Edits to a minibinder against a Micromonosporaceae LysM domain-containing protein

Target, a LysM domain-containing protein from Micromonosporaceae: MKKLEPDSKLGGILADKPGYHNTRNRLRAQGLRWDYSIRLPRDRKGPGDAAAAIDWTFPDAQAGRFTTIARYSKRLLDAGRVRDPRTYAMREFYGNVDADHDVEGWDFVRDKAATSDDSHLWHIHISVRRAYVNDREAIDAIVSILGGESLGDWQRRWGHGPRPVTRPRTYRVRAGDTLTGIARRYRTTVNTLCRLNHISDPDVLADGQVLRLT

Starting binder: LSETERRVARLHEVHKELSESNDPLAKKFAAFLTELFANAKSEKDLKELVKKLPMFADFIIDNAKAALTGEYIYTDEDIEEIGQEINEVIKMIQ

A model of the two together, with the target as the first chain:
Amino acid sequence: MKKLEPDSKLGGILADKPGYHNTRNRLRAQGLRWDYSIRLPRDRKGPGDAAAAIDWTFPDAQAGRFTTIARYSKRLLDAGRVRDPRTYAMREFYGNVDADHDVEGWDFVRDKAATSDDSHLWHIHISVRRAYVNDREAIDAIVSILGGESLGDWQRRWGHGPRPVTRPRTYRVRAGDTLTGIARRYRTTVNTLCRLNHISDPDVLADGQVLRLT
Amino acid sequence: LSETERRVARLHEVHKELSESNDPLAKKFAAFLTELFANAKSEKDLKELVKKLPMFADFIIDNAKAALTGEYIYTDEDIEEIGQEINEVIKMIQ
């Protein structure tokens, strides 16, 4: 992050408060054992002594110039909207996407828009799922989005060839889809998809059908 | 409705939905909730529990919704951990 914007500040890595800026162990010791940031199994796994959020502050946004923060916020929002595989470890972000006085964000788990308080007009809050806080590839994937790197270039840097991305759990069939095309896109096989979904005829797919991929 | 009353209503709603699910793990989750309600003994006492521990109520509600909607695929171990949290609260009210 400092490499992308040298004048930017990284803060909130560890804070003594509710949320992803605090560790699971400290939240439990503070009587917050059911805090939203440690509530579901995806956040009850991983290291208990690590925080899972940062605040990335933009001095020009603090002075009312939102072009820089909006550029990075938009990259995260666009990646969330298309379910970019590099977002597989992300929990949420809040920022300032359209350089206005409204906070915009994305809930990467629920796949929907999110919002927060006005402090995010001048900083980007980024949280990851606690299971991934020490995952170098997952963190590099987020930086890759922020830096404007293509998905293909990120995949090559990590030795993943054209296919090595987190597969969503399910996929909704669209008009014109085939099991062969879906299997290729998600690095699986027609036989695996048929087995997982109890499909006897691989040539019969219904528009809107929900397929398990894992 | 107060926030406490909304949480109590949500607990009953997710309990019903979990109980009606064909998924054995959802039924197991519902069984832990049945034990919690039985140990609370009355709606008044359940309301007082939720007022004292609102985040515990939210823990149950959020996990139940995630299980019911498929937001997360729960394992048997995950449901057992939820049950352990419920059992710890049961011990507190006994």
């Amino acid at each position: 992050m400092k490499k992308l914007e040298p004048d930017s500040k990284l803060g909130g890595i560890l804070a003594d408060k509710p949320g992803y800026h605090n560790t699971r162990n400290r939240l439990r010791a503070q009587g917050l054992r059911w805090d939203y940031s440690i509530r579901l199994p995806r956040d009850r796994k991983g290291p208990g002594d690590a925080a899972a959020a940062i605040d990335w502050t933009f001095p020009d946004a603090q002075a009312g110039r939102f072009t820089t923060i909006a550029r990075y916020s938009k990259r995260l929002l666009d990646a969330g909207r298309v379910r970019d595989p590099r977002t597989y470890a992300m929990r949420e972000f809040y920022g300032n996407v359209d350089a206005d006085h409204d906070v915009e964000g994305w809930d990467f788990v629920r796949d929907k828009a999110a919002t927060s308080d006005d402090s995010h007009l001048w900083h980007i809050h980024i949280s990851v799922r606690r299971a991934y806080v020490n995952d170098r590839e997952a963190i590099d994937a987020i930086v890759s989005i922020l830096g404007g790197e293509s998905l293909g270039d990120w995949q090559r840097r990590w030795g993943h060839g054209p296919r090595p991305v987190t597969r969503p759990r399910t996929y909704r069939v669209r008009a014109g889809d085939t099991l062969t095309g879906i299997a290729r896109r998600y690095r699986t096989t027609v036989n695996t998809l048929c087995r997982l979904n109890h499909i006897s005829d691989p040539d019969v797919l219904a528009d809107g059908q929900v397929l398990r991929l894992t | 409705l107060s926030e406490t009353e909304r949480r109590v209503a949500r607990l009953h709603e997710v309990h019903k939905e979990l109980s009606e699910s064909n998924d054995p793990l959802a039924k197991k989750f519902a069984a832990f909730l049945t034990e919690l309600f039985a140990n609370a003994k009355s709606e008044k006492d359940l309301k007082e529990l939720v007022k004292k521990l609102p985040m515990f109520a939210d823990f149950i509600i959020d996990n139940a919704k995630a299980a019911l909607t498929g937001e997360y695929i729960y394992t048997d171990e995950d449901i057992e951990e939820i049950g352990q949290e419920i059992n710890e609260v049961i011990k507190m009210i006994q």

All structures here were predicted and all outcomes rest on a computed score for the interface, with nothing measured.

Mutant 1. F59->L/D62->Q/I73->A changed two residues in the binder's helix 4 and one in the following loop. The starting design, as the current lead, had no reliable placement on the target, so its contacts were unknown. The mutant was predicted to bind worse, and its own placement was too uncertain to show why.

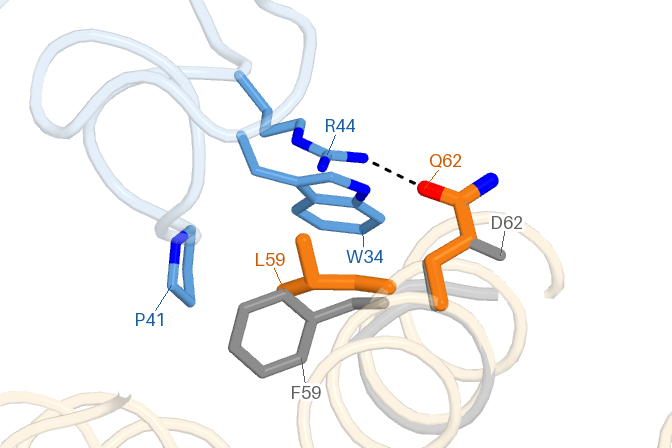
F59->L/D62->Q near target W34, P41 and R44, with the old binder overlaid on the new pose; old side chains are gray, new ones orange and target residues blue. These views use one predicted model apiece and draw its polar contacts as dashes; the description keeps to bonds found in a majority of the models.

Mutant 2. D58->Q/F59->D moved an acid one place along helix 4, displacing an aromatic ring. Neither old residue had known partners. By the score this mutant was inferior, and no dependable binding mode emerged.

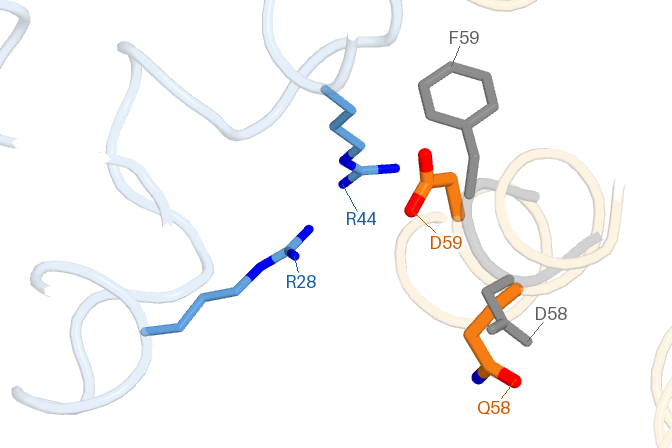
D58->Q/F59->D near target R28 and R44, with the old binder overlaid on the new pose.

Mutant 3. M55->Y/F56->T/N63->Y added two rings to helix 4 and removed one, again at positions without established contacts. Predicted binding was worse. The complex remained unsettled, leaving the cause open.

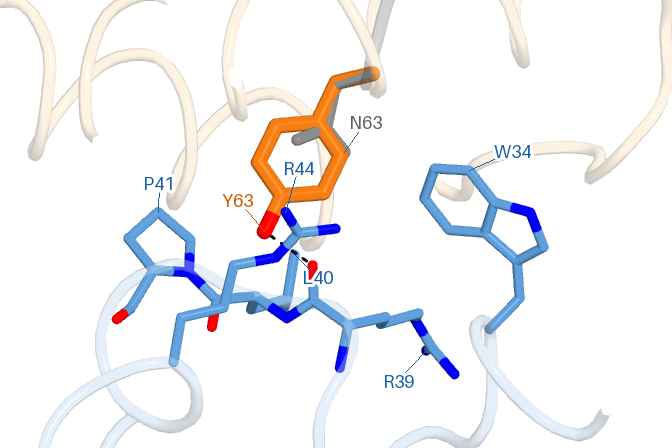
N63->Y near target W34, R39, P41 and R44, with the old binder overlaid on the new pose.

Mutant 4. E85->K reversed a charge in helix 5, where the glutamate had no assignable partner. The single edit was inferior by the score. Lysine could not be placed reliably either, though repulsion from the target's many arginines was a possible reason.

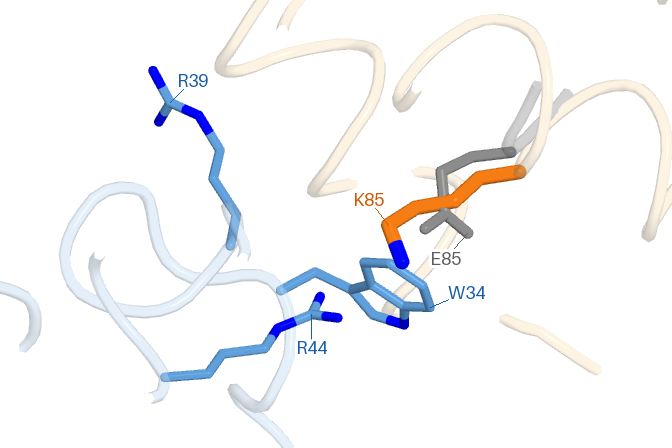
E85->K near target W34, R39 and R44, with the old binder overlaid on the new pose.

Mutant 5. F59->Y/E85->R added a hydroxyl to the helix 4 ring and put a positive charge in helix 5, with the old contacts still unknown. The pair was predicted to bind worse and docked uncertainly. This agreed with mutant 4, but tyrosine may also have contributed.

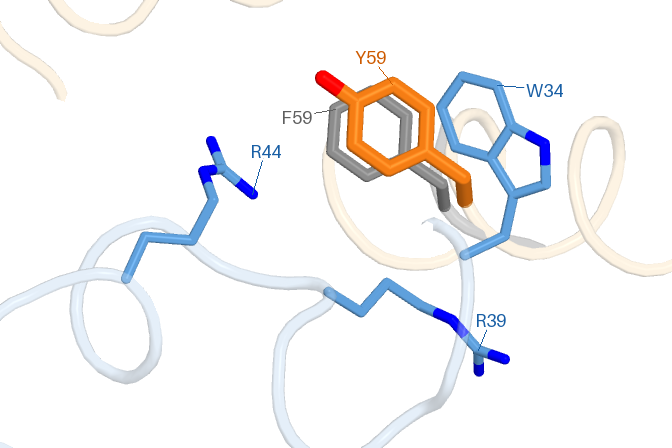
F59->Y beside target W34, R39 and R44.

Mutant 6. D58->R/D62->E/E85->Q altered three acids in helices 4 and 5, none with a defined partner. The mutant was inferior to the current lead by the score. It gave no trustworthy contacts, so the loss of negative charge was only a tentative explanation.

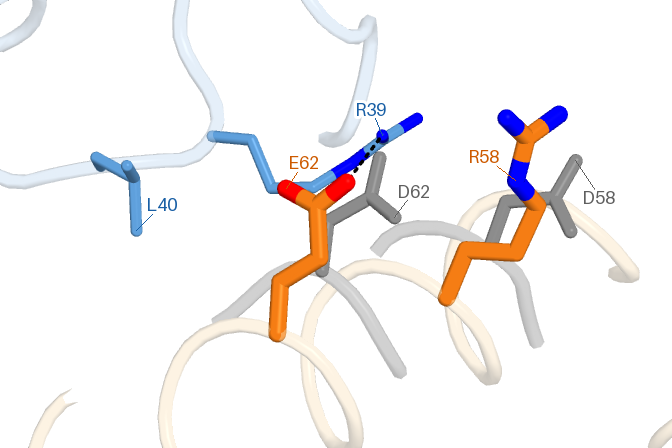
D58->R/D62->E beside target R39 and L40.

Mutant 7. D58->N/D62->M neutralized two aspartates a turn apart in helix 4, whose contacts were likewise undetermined. It was predicted to bind worse. Charge might again have mattered, but there was no reliable pose to confirm it.

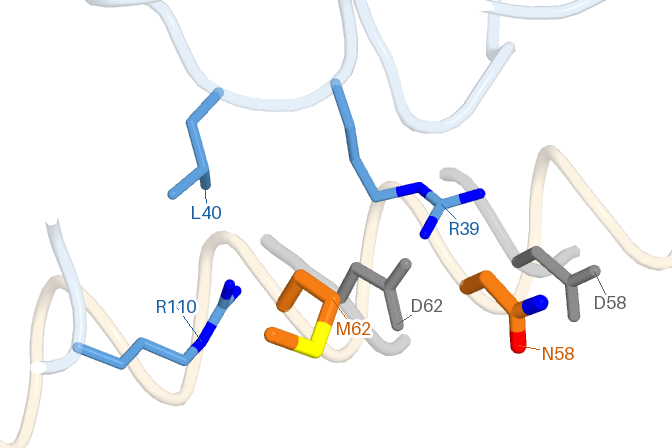
D58->N/D62->M beside target R39, L40 and R110.

Mutant 8. D58->Q/N63->D/E85->W removed two acids and introduced another, across helices 4 and 5, at sites with no known partners. By the score the combination was inferior. Its position on the target was doubtful, and no one edit could be blamed.

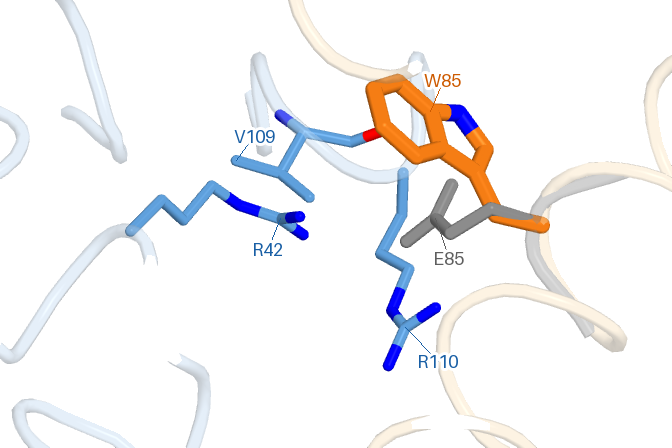
E85->W near target R42, V109 and R110, with the old binder overlaid on the new pose.

Mutant 9. N63->G deleted a helix 4 side chain that had no established contact. Predicted binding was about the same, and glycine made no lasting contact with the target. The starting design remained the current lead.

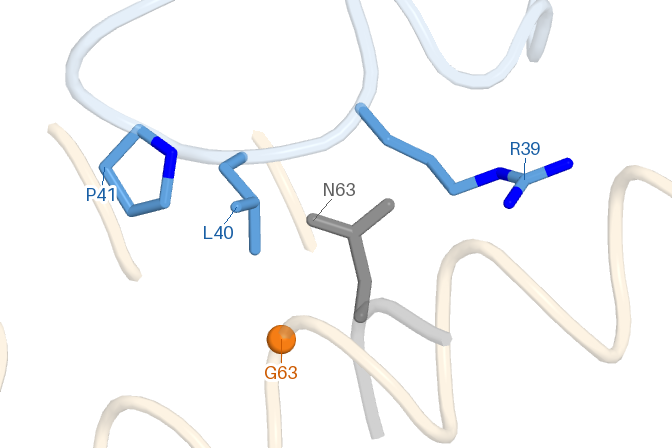
N63->G beside target R39, L40 and P41.

Mutant 10. A67->L/T69->L replaced two small residues of unknown contacts at the end of helix 4. The mutant was predicted to bind better and became the current lead, now with a defined pose. Binder L67 had no consistent partner and L69 only grazed target T214, so their contacts did not explain the gain. The leucines may instead have steadied the end of the helix.

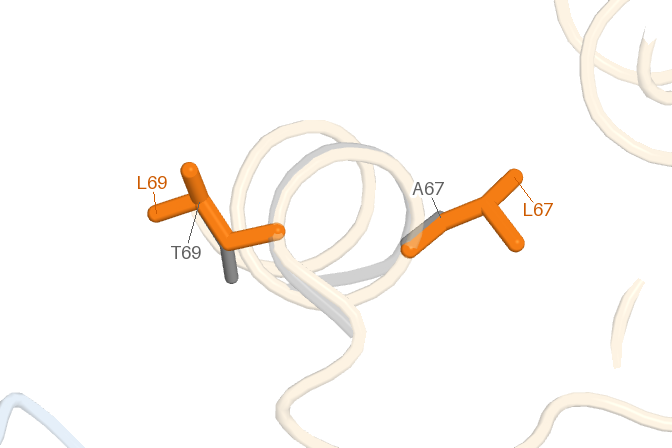
A67->L/T69->L, with the old binder overlaid on the new pose and no target residue near enough to draw.

Mutant 11. F59->I/D78->S changed two interface residues. Binder F59 had rested against target W34, R39 and R44, while D78 in helix 5 had lain against target P41 and formed a salt bridge with K45. The mutant was far inferior by the score, and the pose became unreliable. Losing either the flat ring or the charge pair could have been responsible.

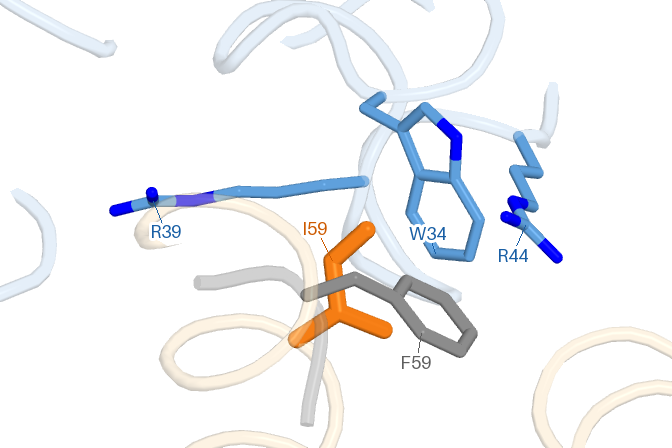
F59->I beside target W34, R39 and R44.

Mutant 12. E81->D shortened a helix 5 acid that had formed a salt bridge with target R44. Superior by the score, this mutant became the current lead. Aspartate kept the bridge, the binder shifted, and its E85 gained packing against the same arginine. The shorter side chain probably let the helix sit more snugly.

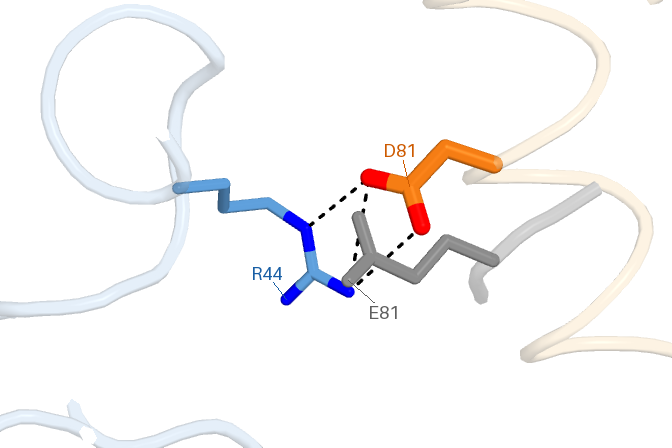
E81->D beside target R44.

Mutant 13. F59->M replaced only the ring that had packed against target W34, R39 and R44. Predicted binding was far worse, and the binder lost its defined placement. Methionine is hydrophobic but flexible, and it presumably could not supply the rigid aromatic face that suits tryptophan and arginine neighbors.

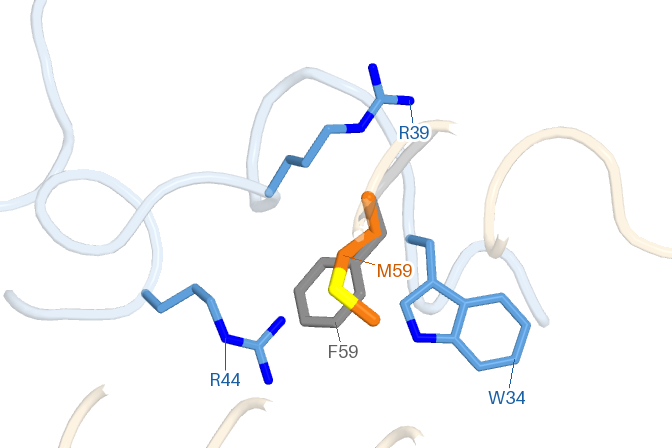
F59->M beside target W34, R39 and R44, with the mutant overlaid on the earlier design's pose.

Mutant 14. N63->D/E85->D put aspartate in both helices 4 and 5. Binder N63 had hydrogen-bonded to the backbone of target R39. Binder E85 had formed salt bridges with target R33 and R44, packed against R44 and hydrogen-bonded to W34. The mutant was predicted to bind far worse, with no dependable pose. Aspartate may have been too short to reach all three partners from position 85, or the loss of the amide donor at 63 may have hurt.

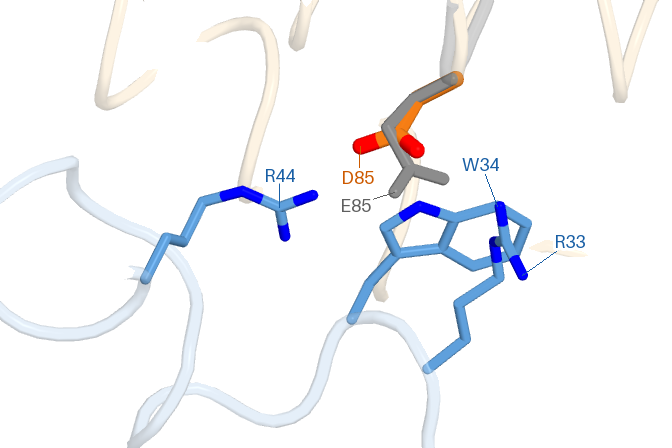
E85->D beside target R33, W34 and R44, with the mutant overlaid on the earlier design's pose.

Mutant 15. F59->W/L68->Y enlarged two helix 4 residues. Binder F59 had sat against target W34, R39 and R44, whereas L68 had no regular partner. By the score the result was far inferior, and its docking was uncertain. Tryptophan may have been too bulky for the site, although its effect could not be separated from the tyrosine's.

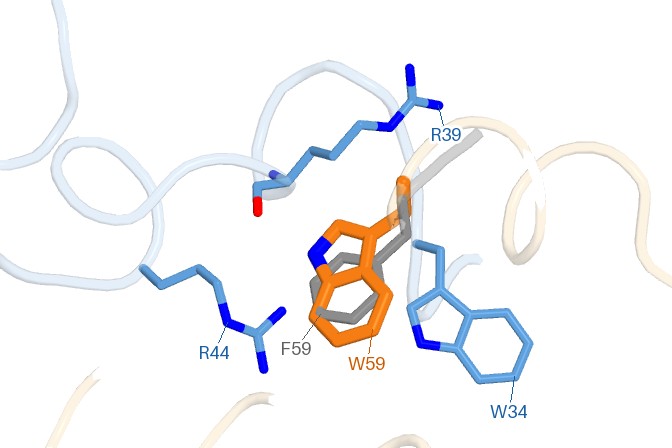
F59->W beside target W34, R39 and R44, with the mutant overlaid on the earlier design's pose.

Mutant 16. Y72->E/M92->E introduced two acids. Binder Y72, in the loop before helix 5, had packed against target P41 and R42 and hydrogen-bonded to K45; M92 in helix 5 had no persistent contact. The mutant was predicted to bind better and took over as the current lead. E72 gave up the K45 bond but kept the packing, adding salt bridges with target R42 and R129 and a hydrogen bond to the R42 backbone. Binder E92 paired with target R33, and as the pose shifted, binder E71 gained packing and a salt bridge with target R110. Better charge matching was the likely reason, though neither edit was tested alone.

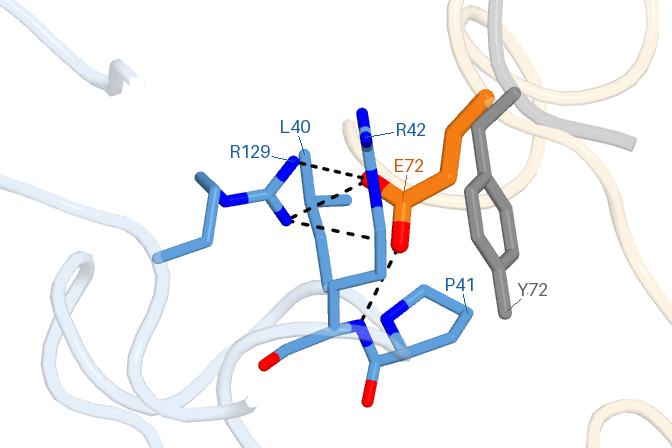
Y72->E beside target L40, P41, R42 and R129, with the old binder overlaid on the new pose.

Mutant 17. F56->P/D62->L changed two helix 4 residues. Binder F56 had leaned on target W34. Binder D62 had packed against target R39, formed salt bridges with R39 and R110, and made a backbone hydrogen bond with R110. This mutant was far inferior by the score and could not be placed with confidence. Proline can distort a helix and leucine cannot pair with arginine, so either edit might have sufficed.

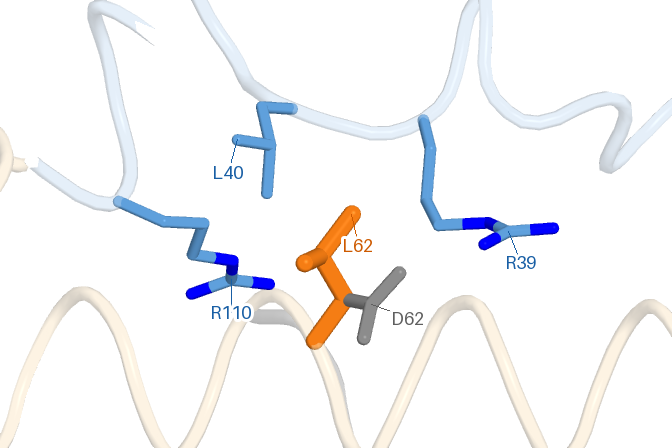
D62->L beside target R39, L40 and R110, with the mutant overlaid on the earlier design's pose.

Mutant 18. M55->Q/K65->E/I73->D made helix 4 and the following loop more polar and acidic. Binder M55 had packed against target L32 and W34, K65 had only brushed target R110, and I73 had no stable partner. The mutant was predicted to bind better and became the current lead, in a shifted pose. Q55 lost L32, kept W34 and added a hydrogen bond to the backbone of target D35. Binder E65 still only brushed R110, and D73 found no partner. The new bond or a longer-range attraction to the basic surface may have helped, but the three edits shared the credit.

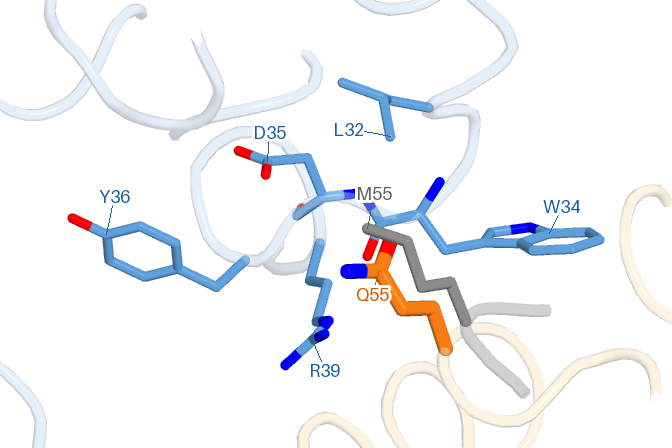
M55->Q beside target L32, W34, D35 and R39.

Mutant 18 was the best design overall, carrying the edits of mutants 10, 12 and 16 along with its own. It was predicted to bind far better than the start, and its interface was modelled with confidence.

Final binder: LSETERRVARLHEVHKELSESNDPLAKKFAAFLTELFANAKSEKDLKELVKKLPQFADFIIDNAEALLLGEEDYTDEDIEDIGQEINEVIKEIQ

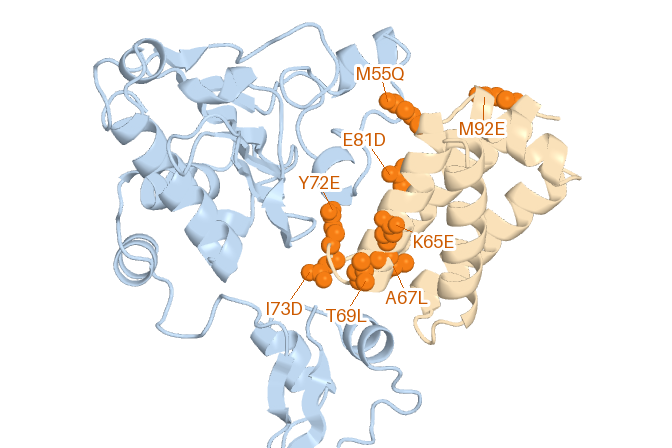
The final complex, with the target pale blue, the binder pale orange and the side chains that differ from the start as orange spheres.

The predictions favored a hydrophobic patch against target W34, surrounded by acids facing the target's basic residues. Binder L53, Q55, F56, F59 and V89 all packed against W34. Phenylalanine at 59 had the clearest support, since methionine alone was enough to unsettle the pose, and the other replacements there appeared only in inferior combinations.

Among the binder's acids, D58 and D62 met target R39, D62 and E71 met R110, and E72 met R42 and R129. Along helix 5, D78 paired with target K45, D81 and E85 with R44, and E85, E88 and E92 with R33. Length seemed to matter as well as charge: aspartate was preferred at 81, while glutamate looked safer at 85. Binder Q55 and N63 offered amides to the target's backbone, and L67 and L68 made backbone hydrogen bonds with target R195.

The predictions argued against replacing binder F59 or putting a positive charge at 85. Less certainly, because those edits came in combinations, they discouraged removing the acids at 58, 62 and 78, shortening E85, or placing proline at 56.